The target is a DUF1543 domain-containing protein from Chlamydiota.

Target sequence: MDKKLFAVYLGGRAERCNIELHDVVFVIGESLKSTYEHLRKKWFGSLKNLHIDAYIHLQHVDGYEIHLSKDRMLQEDSAKKLYFINLGAYKGTDFMEYHQNVFYVSSSSAEAIKRAKSELCAGMDQVHKDDAILIKKASHSIDYDVDDIFELAQVDEYYISLKMCPDISNSIPVPKYIKLS

Starting minibinder: DDDERRRRLYQYYRQQIAQEAREYGNSDLERYYQRRLDRAYNSIDDDDERDYRMDRLHRKMRRQFRFMRRR

The predicted pose of the binder on its target:
């Protein structure tokens, strides 16, 4: 039985909130569909209108392959850790906060944070290249900082280990709207 | 010691989140912010960085509850 690690971007509502909220949750199953009940349990708000907006079958990050085991003794002692990072920024008078979500393999949370802030500037430039926004000049007054960081050492009963696999590119998100309500 | 101080600050933020959520009657958002706080506490190695990130998260929560109050 091949178990898969999914990172899932959920959207939905919470008590007395005026706008839709989002969270990134992590689940393990043989397929995305097999995880839907776990997704409902991990959502913090109302199940009404709960949905998936995107997911990643998280297999490869930064030249490492992700392995799952219920046996902690198989988790290799490694200097490298898998991190999830959510960043936020404000731009001028826009009535919103801009966000980015990334996965890194890094030796420490400090390295991961530094990298996220540096690479977010470059990524924003590329994303907004055709929009002619001042963000193309990302070296100017961007206030990105880390809102959330955590290590994915264990998800549910599974321990995560990393094995070098340098020739394979990073796992990519699949944007897909799926109702869970 | 350093481990105990770390736990006391973390518990302080958990209590602040619970108190603010109770004042606004919002258990959904309490769970949301508590989960985020727990992740920061368990994943950030450096004491100063961890404290900063927990405080930043708490400030974001207070801003969100302040907007909800105007309903």
């Amino acid at each position: 039985m091949d178990k898969k690690l999914f990172a899932v971007y959920l959207g939905g509502r919470a008590e007395r909130c005026n706008i839709e909220l989002h969270d990134v949750v992590f689940v393990i199953g043989e397929s995305l569909k097999s995880t839907y009940e776990h997704l409902r349990k991990k959502w913090f708000g109302s199940l009404k209108n709960l949905h998936i907006d995107a997911y990643i079958h998280l297999q490869h990050v930064d030249g490492y392959e992700i392995h799952l085991s219920k046996d902690r003794m198989l988790q290799e002692d490694s200097a490298k850790k898998l991190y999830f990072i959510n960043l936020g920024a404000y731009k001028g008078t826009d009535f919103m906060e801009y966000h980015q979500n990334v996965f890194y393999v890094s030796s420490s949370s400090a390295e991961a944070i530094k990298r996220a802030k540096s690479e977010l500037c470059a990524g924003m430039d590329q994303v907004h290249k055709d929009d002619a926004i001042l963000i193309k000049k990302a070296s100017h007054s961007i206030d990105y900082d880390v809102d959330d960081i955590f290590e994915l050492a264990q998800v549910d009963e599974y321990y995560i280990s990393l094995k070098m696999c340098p020739d394979i590119s990073n796992s990519i998100p699949v944007p897909k709207y799926i109702k869970l309500s | 010691d350093d481990d105990e101080r770390r736990r006391r600050l973390y518990q302080y933020y958990r209590q602040q989140i619970a108190q603010e959520a109770r004042e606004y009657g919002n258990s959904d958002l309490e769970r949301y912010y508590q989960r985020r706080l727990d992740r920061a506490y368990n994943s950030i190695d450096d004491d100063d960085e961890r404290d900063y990130r927990m405080d930043r998260l708490h400030r974001k929560m207070r801003r969100q509850f302040r907007f909800m109050r105007r309903r």

All structures and binding outcomes here are a model's in silico predictions, not measurements.

Engineered into the starting binder, Q34N is predicted to preserve binding. Neither amide side chain makes a lasting target contact from this spot in helix 2, which probably explains why shortening it matters little. Some hydrogen bonds to the target's E15 and H22 drop out elsewhere at no evident cost. The starting sequence remains the working design.

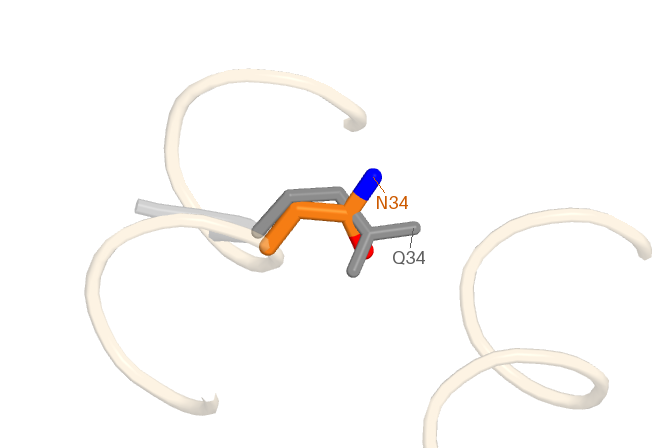
Q34N, with the old side chain gray and the new one orange; target residues, blue in these close-ups, are too distant to appear here. The close-ups each come from a single predicted structure, whose polar contacts are dashed; the text counts only contacts that most of the models share.

Relative to the working design, I44T, E49K and R53V together make a poorer predicted binder. The binder's loop residue I44 rests on the target's I149, while in helix 3, E49 lies against the target's I113 and R53 binds its D145 and V146 backbone. The mutant cannot be placed reliably, so its contacts are unknown. Lost hydrophobic packing or a lost salt bridge could contribute, but the swaps can't be separated. None is kept.

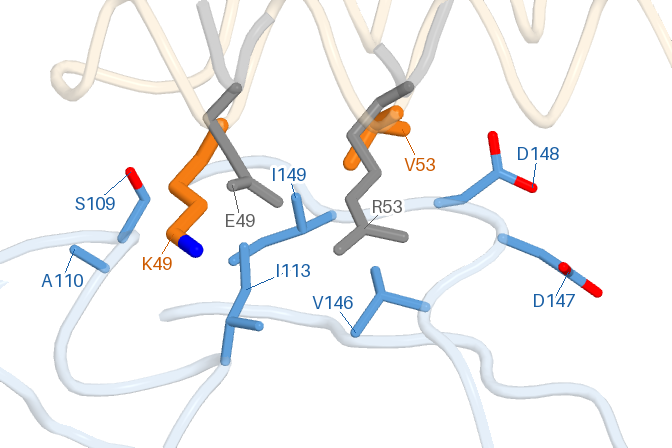
R53V and E49K near the target's I113 and V146 to I149.

In the modelled complex, the D55P mutant binds less favorably than the working design and is dropped. The binder's D55 has no persistent target contact to lose, and the proline version yields no dependable pose. Proline can disturb a helix, here helix 3, but the contacts don't explain the result.

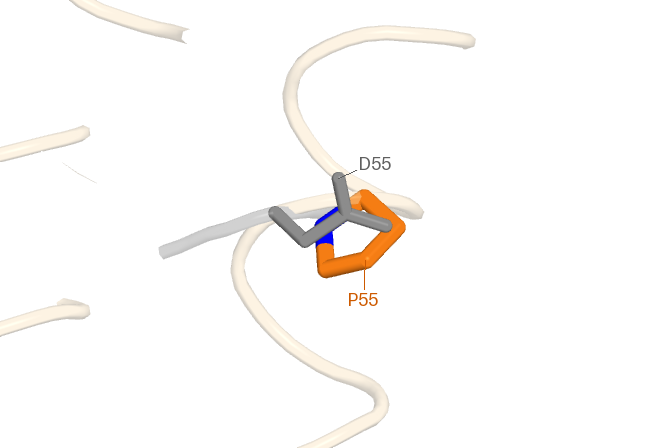
D55P, with no target residue close enough to show.

Introduced together, Y32V and Y52W loosen predicted binding. In helix 2, the binder's Y32 lies against the target's D23 and F44 and hydrogen bonds to its H22 backbone. In helix 3, Y52 hydrogen bonds to the target's D145. Valine lacks the ring's reach, and tryptophan replaces a hydroxyl with bulk. With the mutant's placement uncertain, either could be responsible, and both are discarded.

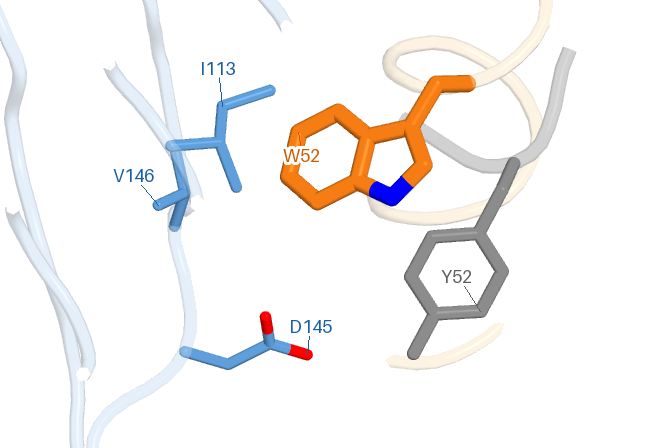
Y52W beside the target's I113, D145 and V146.

Compared with the working design, D28L, Y32P, S43F and D45N give a weaker predicted binder. The binder's D28 and S43 hydrogen bond to the target backbone at E15 and E151 respectively, which leucine and phenylalanine side chains cannot do. Y32P also trades the ring against the target's F44 for a proline within helix 2, while the binder's D45 only grazes the target's K81 and S109. No clear binding mode emerges to separate these effects, and the set is dropped.

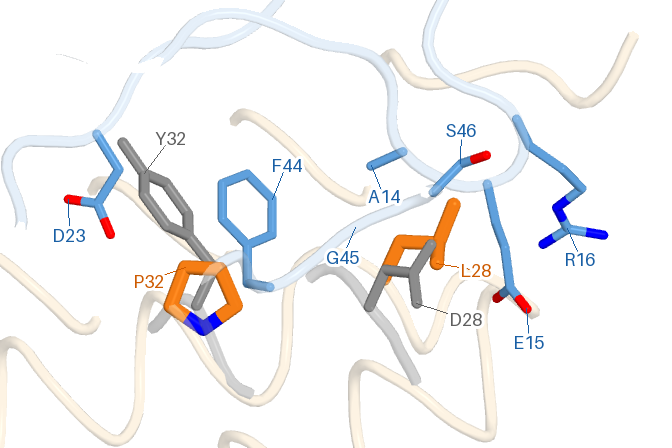
D28L and Y32P laid onto the earlier pose, near the target's A14 to R16, D23 and F44 to S46.

The mutant carrying Y24F, R31G, R39I and R71L is computed to bind less favorably. The binder's Y24 reaches the target's R16 through its backbone, which phenylalanine could still do, and R71 has no stable contact. The likelier losses are in helix 2, where R31 hydrogen bonds to the target's F44 backbone and R39 lies on its F150. That is only an inference, since the new complex is poorly defined. The working design stands.

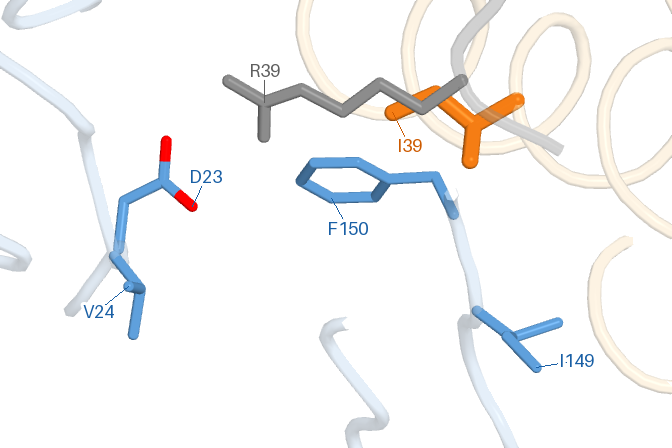
R39I near the target's D23, V24, I149 and F150.

Built into the working design, R35E and K60P weaken predicted binding. The binder's R35 donates a hydrogen bond to the target's K42 backbone, and K60 forms salt bridges with the target's E97 and D147. Glutamate cannot serve as that donor, and proline removes the charge and may bend helix 3. The model finds no convincing pose, and neither swap goes forward.

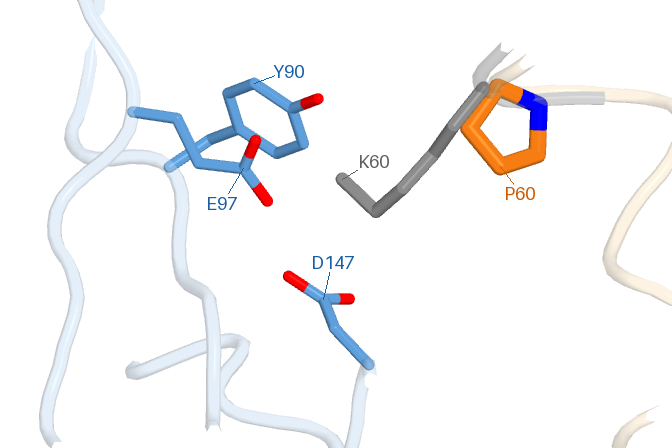
K60P laid onto the earlier pose, facing the target's Y90, E97 and D147.

Relative to the working design, R36Q makes a poorer predicted binder and is not kept. From helix 2, the binder's R36 forms a salt bridge with the target's D148. Glutamine is polar, but shorter and neutral. Although the mutant's own pose is unreliable, this isolated swap suggests that the acidic patch needs a long, positively charged partner.

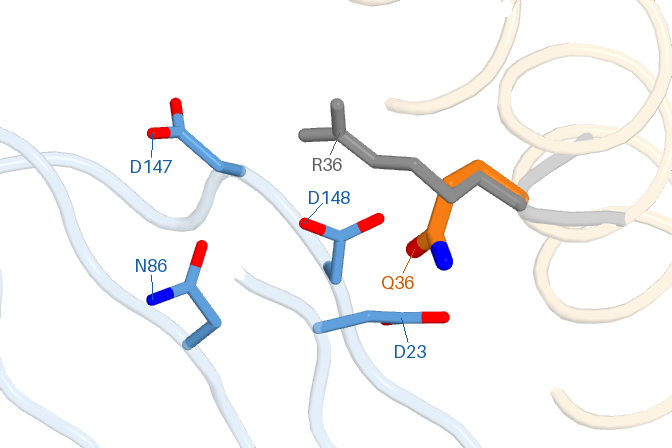
R36Q laid onto the earlier pose, near the target's D23, N86, D147 and D148.

In the modelled complex, the mutant with A40G, Y52R, R53F and D55P binds more favorably and becomes the working design. Binder position 52 gives up its hydrogen bond to the target's D145 and puts a positive charge near the target's K117. Position 53 also loses its proximity to that lysine, along with its bonds to D145 and V146, and the new ring just brushes the target's V146 to D148. The binder's G40 skims the target's I149 as alanine did, and P55 stays off the interface.

Elsewhere, the binder's D45 gains hydrogen bonds to the target's S109, while some contacts with its A14 and E15 fade. A slight reseating of the binder may underlie the gain, but no single swap can claim it. D55P was unfavorable alone, so its effect either depends on its neighbors or is outweighed here.

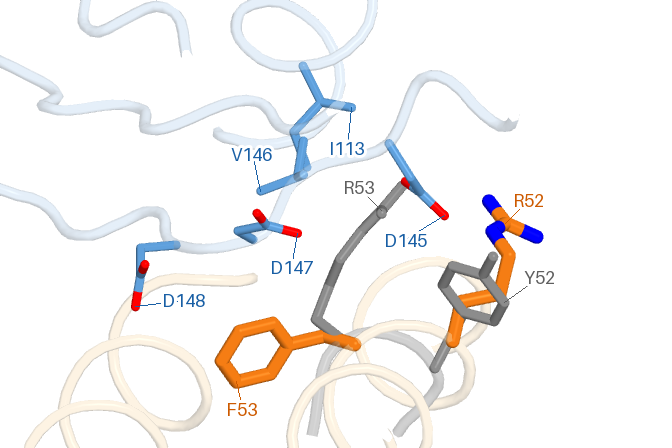
R53F and Y52R alongside the target's I113 and D145 to D148.

Engineered into the new working design, R70P tightens predicted binding and is carried forward. The old arginine in the binder's tail had no steady contact, and the proline only grazes the target's R16. Its neighbor R69, however, now lies against that R16, pairs with it backbone to backbone, and hydrogen bonds to the target's N18. Proline restricts backbone motion, so it plausibly holds the tail in a shape that suits this target loop.

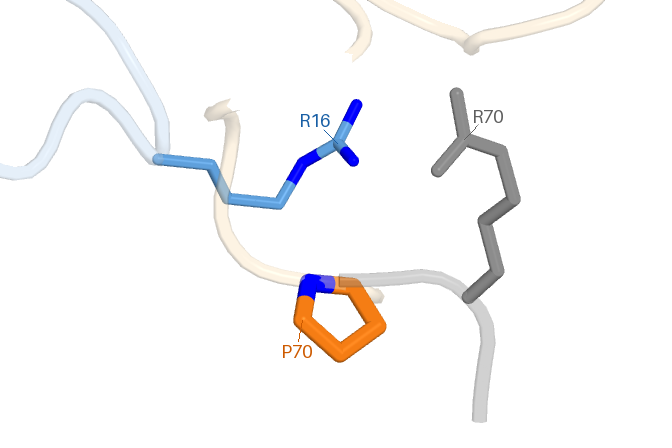
R70P by the target's R16, with the old binder laid onto the new pose.

Against the working design, R31K, R36Y and R39E make a far poorer predicted binder. All three arginines engage the target from helix 2: R31 at the target's F44, R36 at its D148, and R39 at its D23 and F150. Lysine keeps the charge with less reach, tyrosine loses it, and glutamate puts a negative charge beside target aspartates. No trustworthy pose results. The outcome fits the earlier R36Q loss, although the blame can't be divided, and all three are rejected.

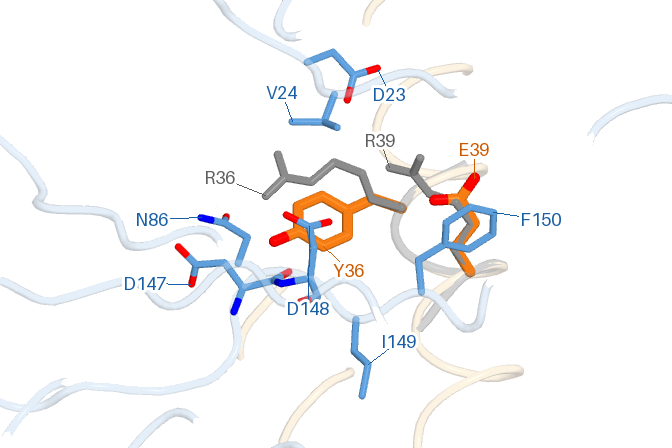
R39E and R36Y laid onto the earlier pose, near the target's D23, V24 and D147 to F150.

The D3A and R50L mutant is modelled to bind more favorably, and both swaps join the working design. Neither binder position, in helices 1 and 3 respectively, holds a target contact before or after. Elsewhere, the binder's F53 settles onto the target's V146, and R39 takes over the salt bridge to the target's D148 as R36 moves to the D147 backbone. Alanine and leucine both favor helices, so an indirect effect on the fold is possible.

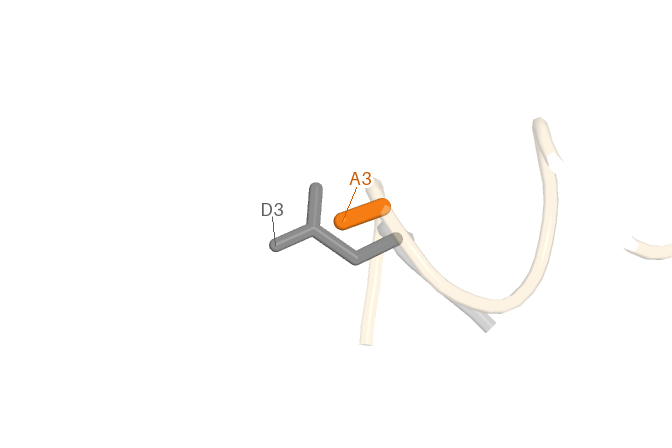
D3A, with no target residue in range.

Added together, D1S, Q34N and F67M tighten predicted binding, and all are retained. Binder positions 1 and 34 remain clear of the target, and M67, in helix 3, only brushes the target's N18, as phenylalanine did. The binder's R35 and R36 now form salt bridges with the target's D23, and R36 regains D148, while backbone contacts with the target's H22 and D147 lapse. Better charge pairing may explain the gain, but how these swaps produce it is unclear. Q34N alone was neutral in the starting binder.

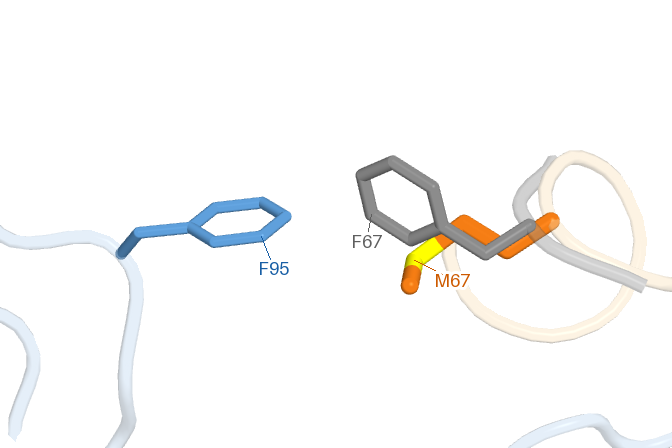
F67M near the target's F95.

Relative to the working design, D45S and P70W make a much poorer predicted binder and are dropped. In the binder's loop after helix 2, serine still hydrogen bonds to the target's S109 but loses aspartate's bond to that residue's backbone. In the tail, tryptophan barely reaches the target's N18 and lacks proline's rigidity. The binder also loses links to the target's R16, D23 and V24, despite gains at its H22 and C17. Either swap could be shifting the wider interface.

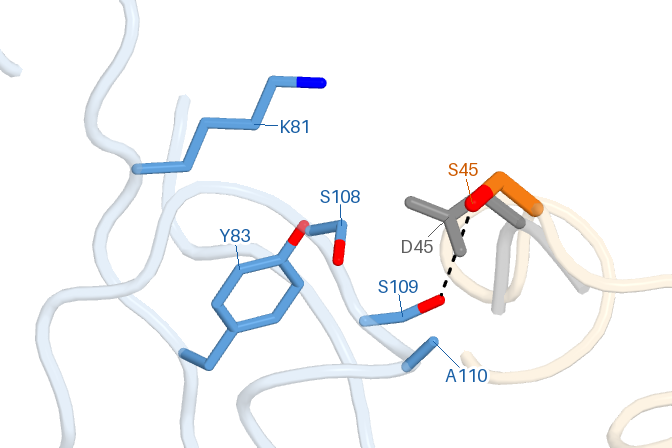
D45S among the target's K81, Y83 and S108 to A110.

In the modelled complex, the mutant with Q15R, R22E, N26H and G40A binds far less favorably. Binder positions 15 and 22 in helix 1 stay off the target, H26 keeps the loop's hydrogen bond to the target's E15 backbone, and A40 still skims the target's I149. These contacts don't explain so large a drop. One clue is that the binder's D28 leaves the target's A14, E15 and G45 for F44, perhaps because the adjoining loop shifts. The working design is unchanged.

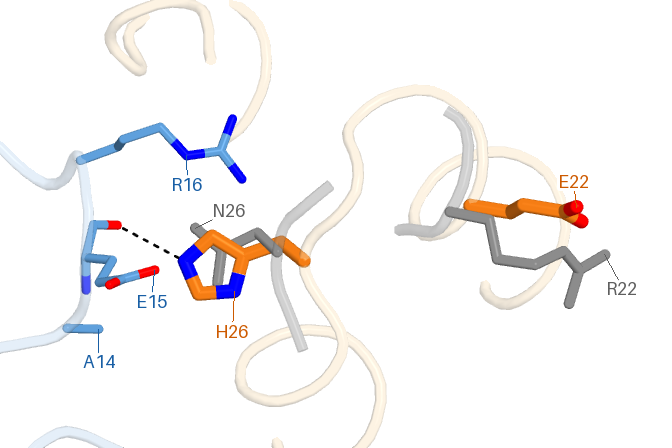
N26H and R22E near the target's A14, E15 and R16.

Engineered into the working design, M68R sharply loosens predicted binding and is not kept. In the binder's tail, methionine rests against the target's R16. Arginine keeps that contact, adds a hydrogen bond to the R16 backbone and reaches the target's C17. Despite these and some gains elsewhere, the binder's R35 and R36 lose their salt bridges to the target's D23, and R39 loses the target's V24 backbone. The new local contacts seem to come at the expense of helix 2's fit.

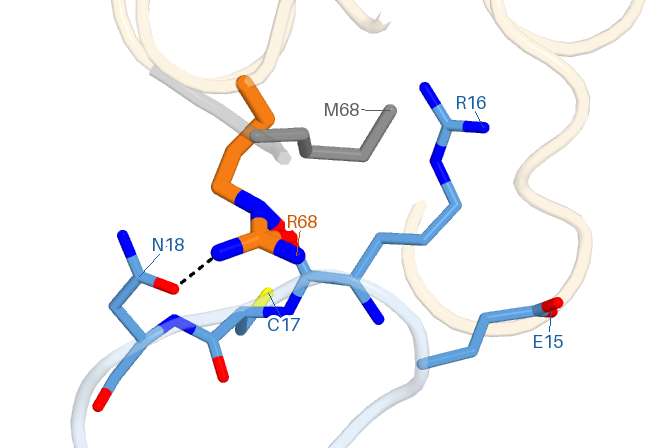
M68R against the target's E15 to N18.

Compared with the working design, I44P, R56Y, R63I and R71Y give a far weaker predicted binder. The binder's I44 covers the target's I149, R63 hydrogen bonds to its Y90, and R71 lies against its R16. The binder's R56 bridges to the target's D147 and bonds to the G88 and V146 backbones, a network tyrosine is unlikely to reproduce. The mutant has no credible pose, so the individual costs are unknown, and the set is discarded.

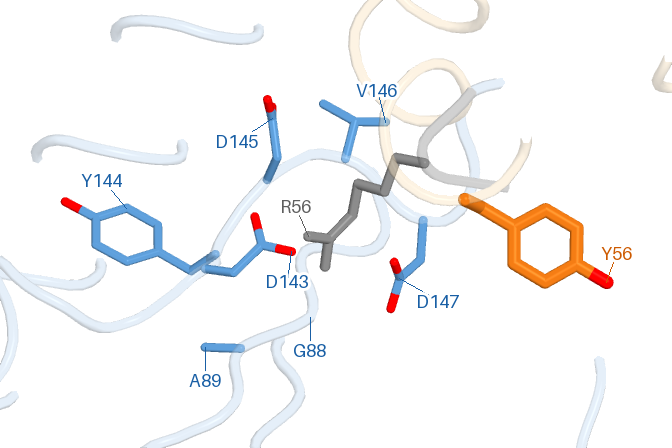
R56Y laid onto the earlier pose, near the target's G88, A89 and D143 to D147.

The best design overall carries D1S, D3A, Q34N, A40G, R50L, Y52R, R53F, D55P, F67M and R70P. It is predicted to bind far better than the start, with a confidently modelled interface.

Final sequence: SDAERRRRLYQYYRQQIAQEAREYGNSDLERYYNRRLDRGYNSIDDDDELDRFMPRLHRKMRRQFRMMRPR

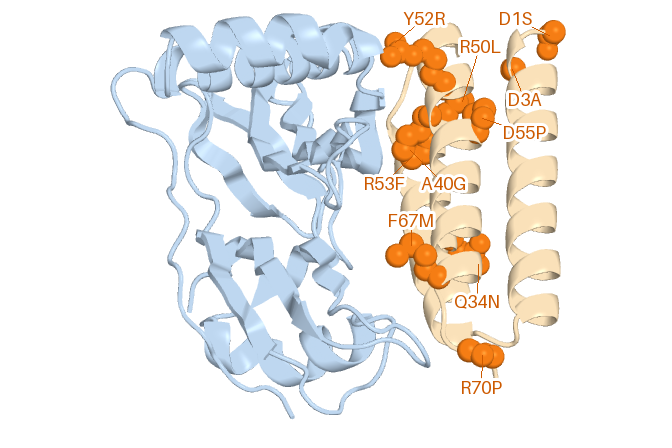
The final complex, with the target pale blue, the binder pale orange and side chains that differ from the start as orange spheres.

For this target, the predictions favor long, positively charged side chains facing its acidic surface. Binder arginines 35, 36 and 39 engage the target's D23 and D148, while R52, R56 and K60 meet its D145, D147 and E97. Of these, R36 has the most direct support. Around that core, the favored design places binder Y32, I44 and F53 against the target's F44, I149 and V146. Hydrogen bonds run from binder D28, R31, S43, D45 and R63 to the target's E15, F44, E151, S109 and Y90, respectively, though these positions were only changed in groups.

In the binder's tail, the predictions favor methionine at 68 and proline at 70, with R69 lying along the target's R16 and N18. They disfavor neutralizing or reversing the helix 2 arginines, putting arginine at 68, and accepting extra local contacts that cost the salt bridges to the target's D23.